# Fitting a nanobody to an ABM domain

How does one binder satisfy a surface that is partly polar and partly greasy? The site considered here, on an ABM domain-containing protein from Terriglobales, combines helices rich in glutamine with hydrophobic side chains on neighbouring strands. Polar groups that lose their water need new partners, while nonpolar groups need a close fit in shape.

The target sequence is: MFVLHVELKVKTGLQQALENTYREVFVPAISPQPGFQSANLLRPVEDGADYRLTLVFDNQSLQQAWVATDVHQQVWPQVESQCVGFSAIGYNTV

The starting binder, a nanobody (VHH), is: QVQLVESGGGLVQAGGSLRLSCAASGRTSSIELIGWFRQAPGKERESVAAIIFIDDLTHYADSVKGRFTISRDNSKNTVYLQMNSLKPEDTAVYYCAAYSSLSGGRGIKFDYWGQGTQVTVSS

Predicted starting complex, target first:
């Protein structure tokens, strides 16, 4: 499987808004995508630490196909606008 | 840095064909995915087609399936969009975009965009 870890540097005061956008907009958009397995948004235990979005797909090619979809172009900016920055690292399971 | 230049746009009658080209330059070995997008006046930009460099897997919007074909040459520096059976609703500015391992959007978004090429389909 392919796993994407996205570190989200959330704008101060927008943590609840990010969690709502994830549940109400992002999850419905990604859930029906070919090869989608799971998503988790991780809230940090320590104040001031970053959130982490964990996405699992059957393979990297299907995750990249998701990035190319029209629905991704519509929903990702809504997540990004709530962050001062983000970064992502991909993994393959052994 | 990655630079993208579109070409091949123009005016064509309904039912006709055009072939768009997306020429990539700069650090082209870092490109992992190229997509074609379009934007008609007063509308939001929408995805059209994409090619994933890992396995040359292609993806198409429902509105263009069976009519448009995305491909790339052996050099992997140029991606094509063959547009057949064109309709007036295909009229738009067409953009190519790249996802690159050099960007902060690694696997999340397209960070490099071309200038666009106009496609006009007359009835």
């Amino acid at each position: 499987m392919f796993v994407l870890h996205v570190e989200l540097k959330v704008k101060t005061g927008l943590q609840q808004a990010l969690e709502n956008t994830y549940r109400e907009v992002f999850v419905p958009a990604i859930s029906p995508q070919p090869g989608f397995q799971s998503a988790n948004l991780l809230r940090p235990v320590e104040d001031g630490a970053d959130y982490r979005l964990t996405l699992v797909f059957d393979n990297q090619s299907l995750q990249q196909a998701w990035v190319a979809t029209d629905v991704h172009q519509q929903v990702w900016p809504q997540v990004e606008s709530q962050c001062v920055g983000f970064s992502a690292i991909g993994y393959n399971t052994v | 840095q990655v630079q993208l230049v579109e070409s091949g746009g123009g005016l064509v009658q309904a039912g006709g064909s055009l072939r768009l080209s997306c020429a990539a330059s700069g650090r082209t070995s870092s490109i992992e995915l190229i997509g074609w997008f379009r934007q008609a006046p007063g509308k939001e930009r929408e995805s059209v087609a994409a090619i994933i460099f890992i396995d040359d897997l292609t993806h198409y919007a429902d509105s263009v399936k069976g009519r448009f074909t995305i491909s790339r040459d052996n050099s992997k520096n140029t991606v094509y969009l063959q547009m057949n059976s064109l309709k007036p609703e295909d009229t738009a500015v067409y953009y190519c975009a790249a996802y690159s391992s050099l960007s902060g959007g690694r696997g999340i978004k397209f960070d490099y965009w071309g200038q666009g090429t106009q496609v006009t389909v007359s009835s």

Residues are numbered sequentially along each chain, not by an antibody scheme. All structures and binding effects here are computed, and none is measured. Each round edits the best design so far, called the parent sequence, and is compared with it.

## Round 1: G104->P

The predicted interaction between the target and the G104->P variant benefits. In CDR3, G104 only grazes the target's F86, S87 and A88, and proline keeps just a light touch on F86. Elsewhere, the binder's L57 comes to rest against the target's S61.

The local contacts explain little. Proline restricts the backbone where glycine leaves it free, so it may reduce the cost of ordering the loop. P104 enters the parent sequence.

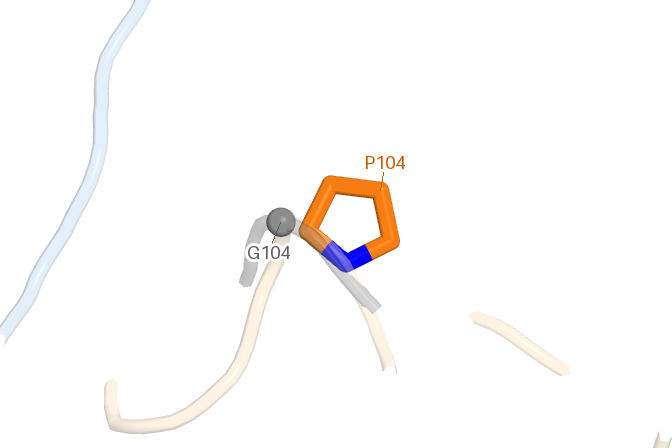
G104->P, with the old side chain in gray and the new in orange; target residues, blue in these close-ups, are too distant to appear here. Only one of the repeated predictions is pictured each time, with dashes for its possible hydrogen bonds; the description keeps to bonds found in a majority of the models.

## Round 2: L57->Y

Carrying L57->Y, the binder is predicted to bind better than the parent sequence. This CDR2 leucine lies against the target's S61, whereas tyrosine reaches L62 and A65 on the same helix. A broad ring against nonpolar side chains plausibly buries more hydrophobic surface than leucine does against serine. Y57 is carried forward.

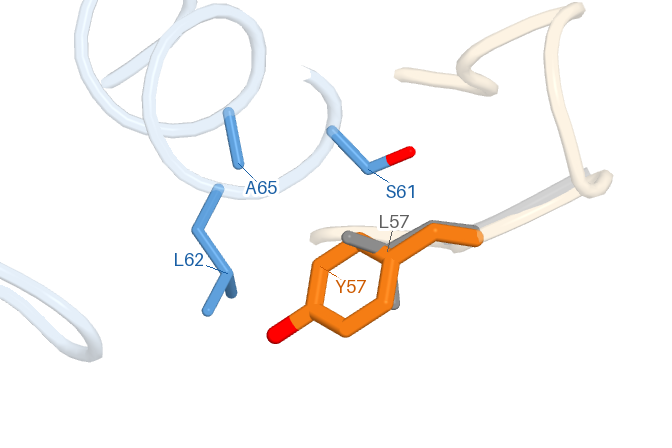
L57->Y beside the target's S61, L62 and A65.

## Round 3: K109->S and D111->S

Should K109->S and D111->S be adopted, the target is expected to be held far more weakly. In CDR3, K109 forms a salt bridge with the target's E80 and lies against F86. Serine does neither and merely brushes the target's V67. Position 111 has no stable contact with the target before or after.

Losing lysine's charged tip and long hydrocarbon stem is the visible cost, but this round cannot separate the two edits. Neither is kept.

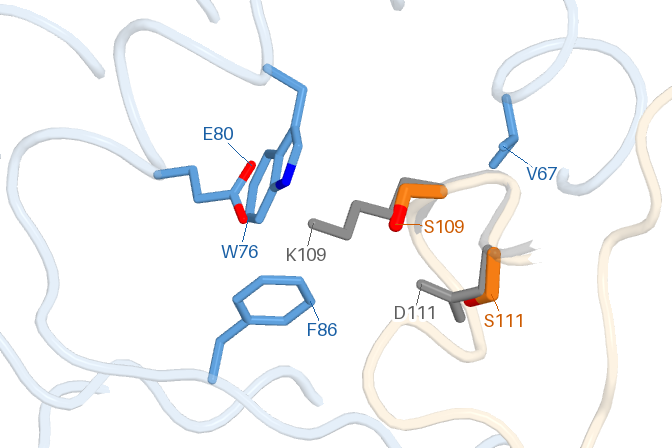
K109->S and D111->S, with the target's V67, W76, E80 and F86.

## Round 4: G107->D

Predicted affinity for the G107->D variant goes down sharply. The backbone of G107, in CDR3, hydrogen-bonds to the target's Q63. With aspartate that bond disappears and the new side chain sits against F86. The binder's Y99 also loses the target's V67, and its I108 loses A88.

A carboxylate is a poor partner for a phenyl ring, and the wider losses suggest that the loop is displaced. Glycine stays.

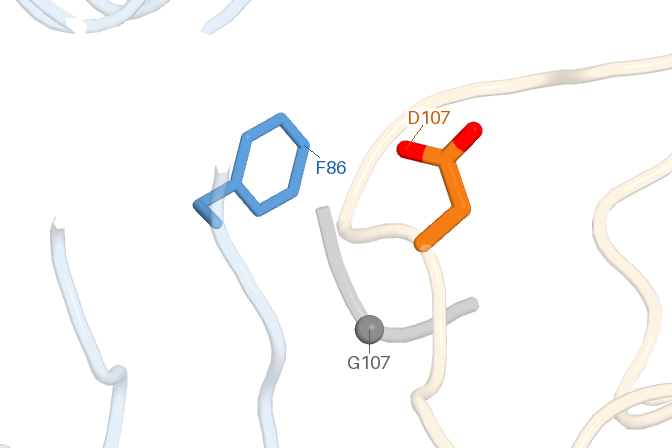
G107->D near the target's F86, with the old binder laid onto the new pose.

## Round 5: D55->T

Introduced into this binder, D55->T is a large setback for predicted binding. Both residues hydrogen-bond from CDR2 to the target's S61, so the damage appears elsewhere: the binder's E32 loses its hydrogen bond to Q64, and I54 comes away from Q60.

Threonine branches right next to the backbone, which may distort the loop even as the local bond survives. The parent sequence keeps D55.

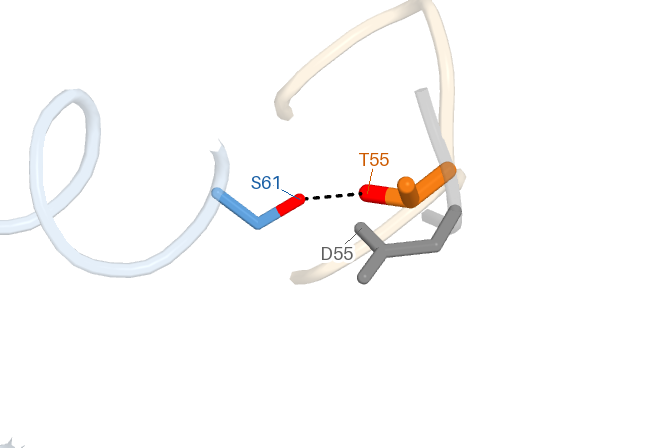
D55->T beside the target's S61.

## Round 6: L33->D

In the prediction, the interaction between the target and the L33->D variant suffers. L33, in CDR1, rests against the target's Q64, which aspartate hardly reaches. Glutamine has a polar tip, but its stem offers a nonpolar surface. Aspartate probably gives up that contact while adding a charge that is costly to strip of water. The edit is dropped.

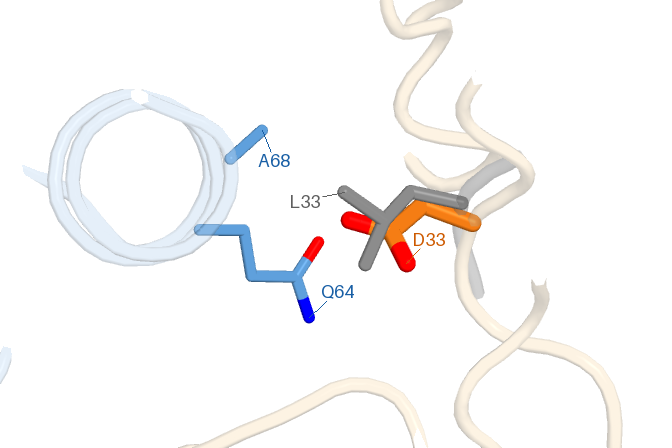
L33->D with the target's Q64 and A68.

## Round 7: K109->Y

Carrying K109->Y, the binder is greatly impaired in predicted binding relative to the parent sequence. Tyrosine keeps the contact with the target's F86 but cannot form the salt bridge with E80. Covering F86 is apparently not enough, which points to the positive charge as an important part of lysine's contribution. K109 remains.

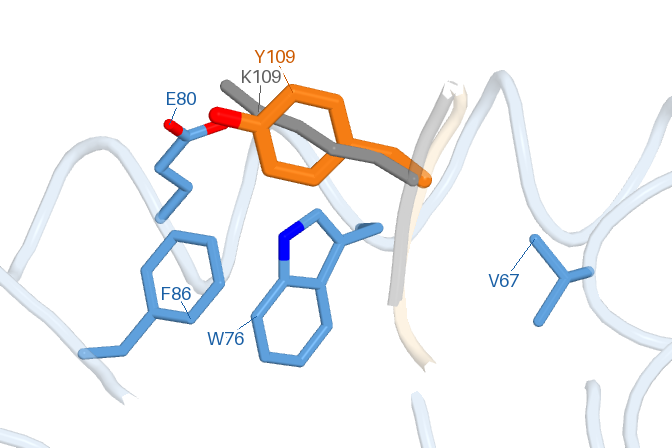
K109->Y among the target's V67, W76, E80 and F86.

## Round 8: G107->L and I108->L

Should G107->L and I108->L be adopted, the model has the target held more weakly. L107 keeps the backbone hydrogen bond to the target's Q63 and adds contacts with L4, A88 and I89. L108, like isoleucine, nestles against the target's V6, W76, F86 and A88, but its backbone bond to H72 is gone.

Extra hydrophobic contact is thus no guarantee of a gain. A side chain at 107 may push its neighbour out of position, although neither edit is tested alone. Both are set aside.

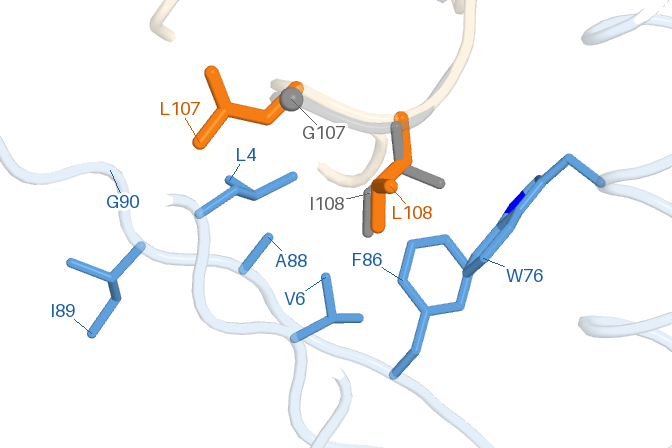
G107->L and I108->L with the target's L4, V6, W76, F86, A88, I89 and G90.

## Round 9: K109->A

Predicted affinity for the K109->A variant falls steeply. Alanine reaches neither E80 nor F86 on the target and only skims V67, while the binder's Y99 loses its own contact with V67. Since a small replacement and a bulky one both fare badly, the missing charge is a likelier common cause than crowding. Lysine is retained.

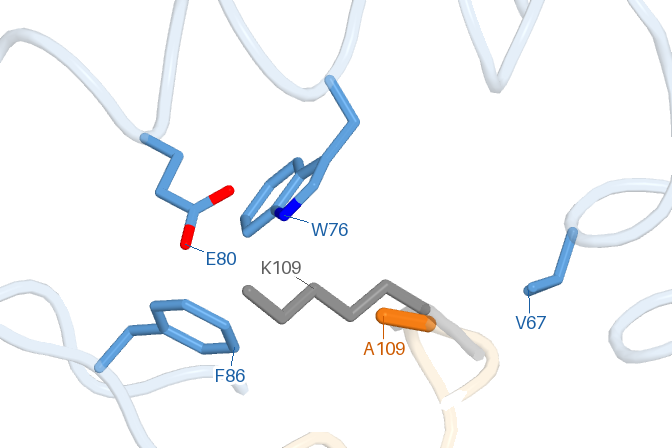
K109->A with the target's V67, W76, E80 and F86.

## Round 10: Y57->Q and I108->L

Introduced together, Y57->Q and I108->L are a roughly neutral change for predicted binding. Q57 gives up tyrosine's contacts with the target's L62 and A65 and just grazes S61, while the binder's H59 picks up A65. L108 trades the target's A88 for L4, keeping V6, W76, F86 and the backbone bond to H72.

Leucine at 108 can therefore preserve that bond, which casts suspicion on L107 in round 8. Gains may be offsetting losses here, so neither edit is shown to be neutral alone. The parent sequence stands.

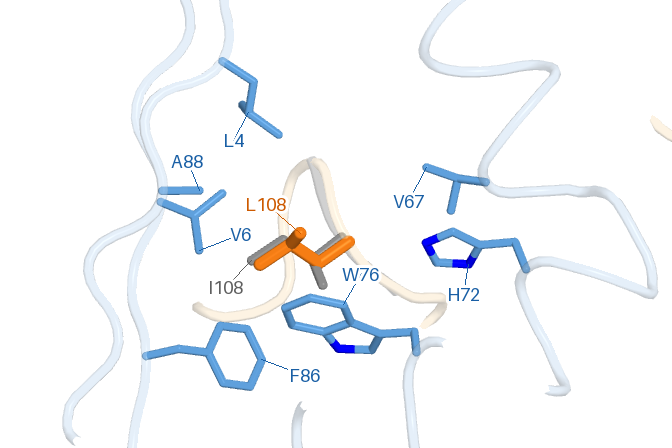
I108->L among the target's L4, V6, V67, H72, W76, F86 and A88.

## Round 11: I52->T and R106->N

The modelled interaction between the target and the variant with I52->T and R106->N is essentially unaffected. In CDR2, I52 spans the target's S61, Q64 and A65. Threonine contacts only S61 but adds a hydrogen bond to it, and the binder's I54 slips off Q60. In CDR3, R106 has only a glancing contact with the target's A88, as does asparagine with L4 and A88.

The new hydrogen bond may make up for the lost packing. Neither edit is carried forward.

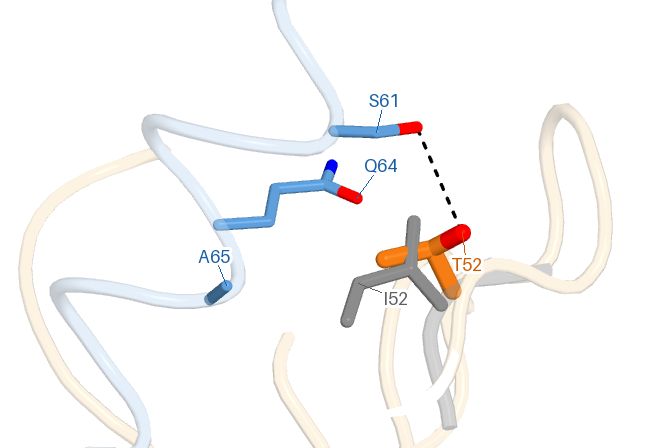
I52->T beside the target's S61, Q64 and A65.

## Round 12: Y57->W

Carrying Y57->W, the binder is predicted to bind much less well than the parent sequence. Tryptophan keeps the target's A65 but loses L62, and the binder's K109 gains a contact with W76.

Losing L62 hardly explains so large a drop, since the Q57 variant loses it too. The larger double ring may fit this helix poorly and shift the binder. Y57 stays.

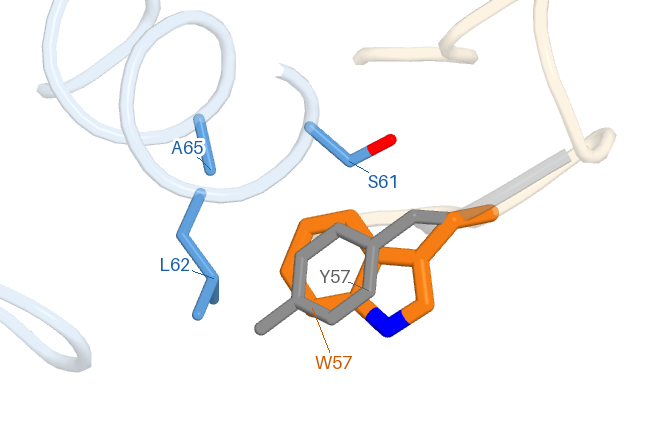
Y57->W with the target's S61, L62 and A65.

## Round 13: I54->Y

Should I54->Y be adopted, the target is predicted to be held more weakly. I54, in CDR2, leans on the target's Q60. Tyrosine leaves Q60 and makes only faint contact with S61. The long, flat ring seems unable to settle where the compact, branched side chain does, and the edit is discarded.

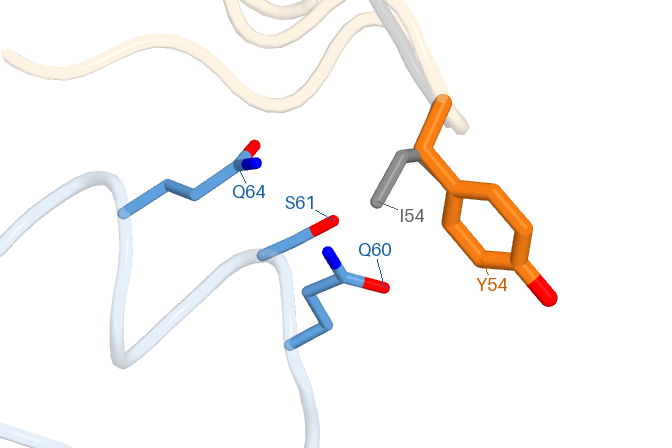
I54->Y near the target's Q60, S61 and Q64.

## Round 14: K109->S

Predicted affinity for the K109->S variant goes down. As in round 3, serine forfeits the salt bridge to the target's E80 and the contact with F86, leaving a light touch on V67.

This edit alone is thus enough to do harm. The larger drop in round 3 hints that D111 matters too, though its lack of stable target contacts leaves the reason open. The parent sequence is unchanged.

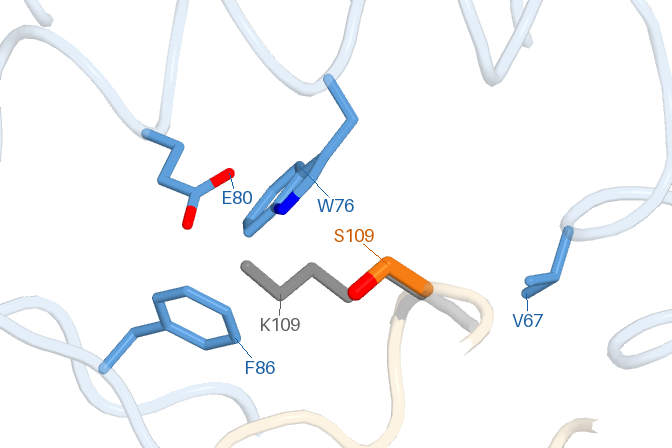
K109->S with the target's V67, W76, E80 and F86.

## Round 15: I54->W

Introduced into this binder, I54->W is a setback for computed binding. Tryptophan gains a hydrogen bond to the target's S61 but abandons Q60, and the binder's E32 loses its bond to Q64. Both aromatic replacements fare worse than isoleucine, suggesting that this position is ill suited to a large ring. I54 is kept.

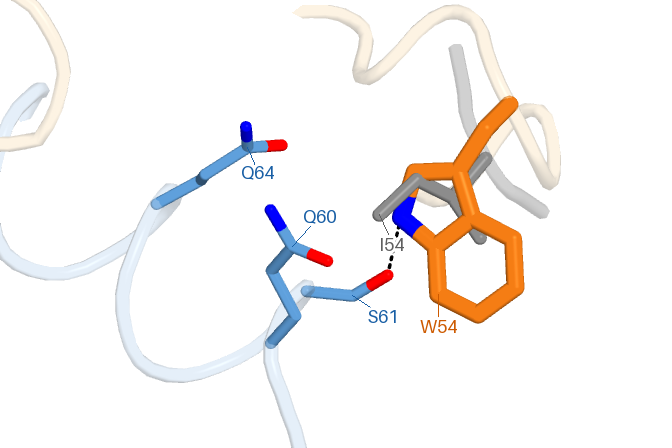
I54->W near the target's Q60, S61 and Q64.

## Round 16: L33->M and I52->V

The interaction between the target and the variant with L33->M and I52->V is predicted to benefit. Methionine keeps leucine's contact with the target's Q64 and extends to V67 and A68. Valine retains S61 and Q64 but no longer reaches A65.

A flexible, unbranched side chain can follow the nonpolar face of a helix, and the smaller valine may leave it room. The credit belongs to the pair, as neither edit is tried alone. Both enter the parent sequence.

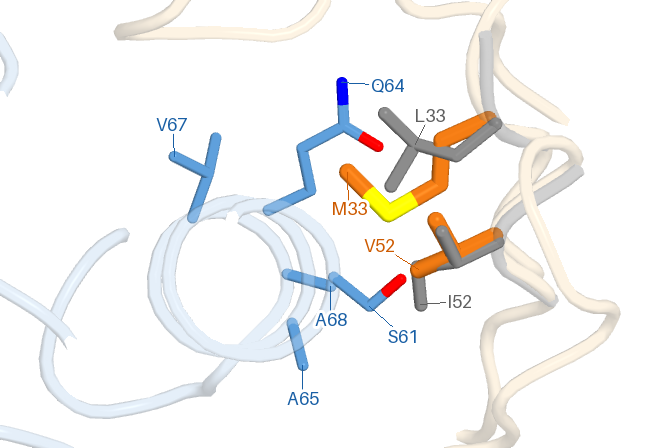
L33->M and I52->V along the target's S61, Q64, A65, V67 and A68.

## Round 17: I108->V

Carrying I108->V, the binder is about equal to the parent sequence in predicted binding. Valine keeps the target's V6, W76 and F86 and the backbone bond to H72. It loses A88, and the binder's Y57 loses a contact it has in this parent with S61. The core of the hydrophobic patch is still covered, which probably explains the tolerance. I108 remains.

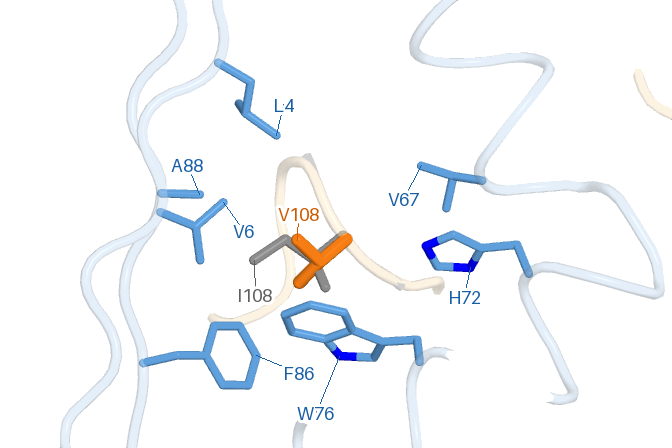
I108->V among the target's L4, V6, V67, H72, W76, F86 and A88.

## Round 18: D55->S

Should D55->S be adopted, the target is expected to be held about as tightly. Serine, like aspartate, hydrogen-bonds to the target's S61. A negative charge therefore seems unnecessary here, and threonine's branching becomes the likelier problem in round 5, although the parent differs between these rounds. D55 is left in place.

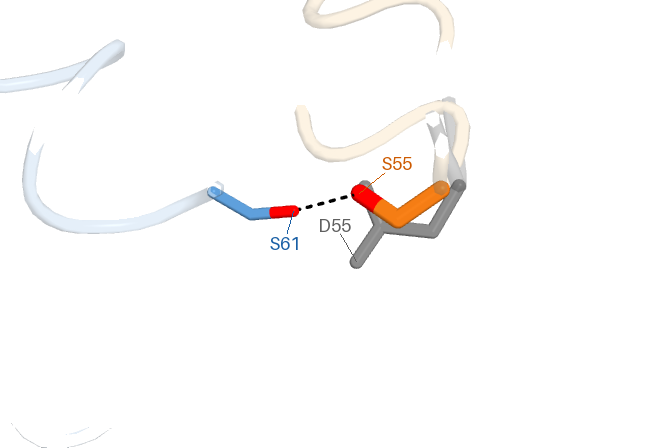
D55->S beside the target's S61.

## What this target wants

The best design is the parent sequence established in round 16. It carries L33->M, I52->V, L57->Y and G104->P, and is predicted to bind far better than the start, with a confidently modelled interface.

Its sequence is: QVQLVESGGGLVQAGGSLRLSCAASGRTSSIEMIGWFRQAPGKERESVAAIVFIDDYTHYADSVKGRFTISRDNSKNTVYLQMNSLKPEDTAVYYCAAYSSLSPGRGIKFDYWGQGTQVTVSS

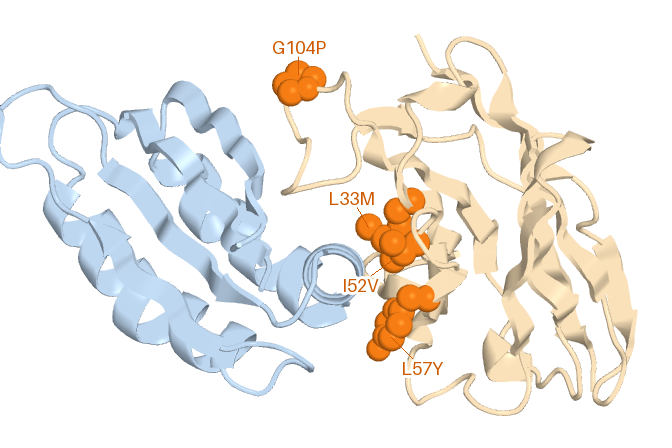
The whole final complex, with the target in pale blue, the binder in pale orange and the side chains that differ from the start as orange spheres.

In CDR3, the predictions favor lysine at 109, pairing with the target's E80 and lying against F86. Position 108 suits an aliphatic side chain against the target's V6, W76 and F86, with its backbone bonded to H72. Glycine is preferred at 107, where the backbone bonds to the target's Q63, and proline at 104.

Along the target's helix from Q60 to A68, they favor the binder's M33 together with V52, a compact I54, tyrosine at 57, and aspartate or serine at 55 to bond with S61. The binder's E32, F37, S47, H59, Y99 and F110 also contact the target but are never edited, so their preferences are unknown. The same holds for its E46, which sits near the like charge of the target's D70.

The predictions argue against replacing K109 with an uncharged residue, and against aspartate at 33 or 107, large rings at 54, threonine at 55 and tryptophan at 57. Overall, they favor nonpolar contact that fits closely while leaving the salt bridge and backbone hydrogen bonds intact.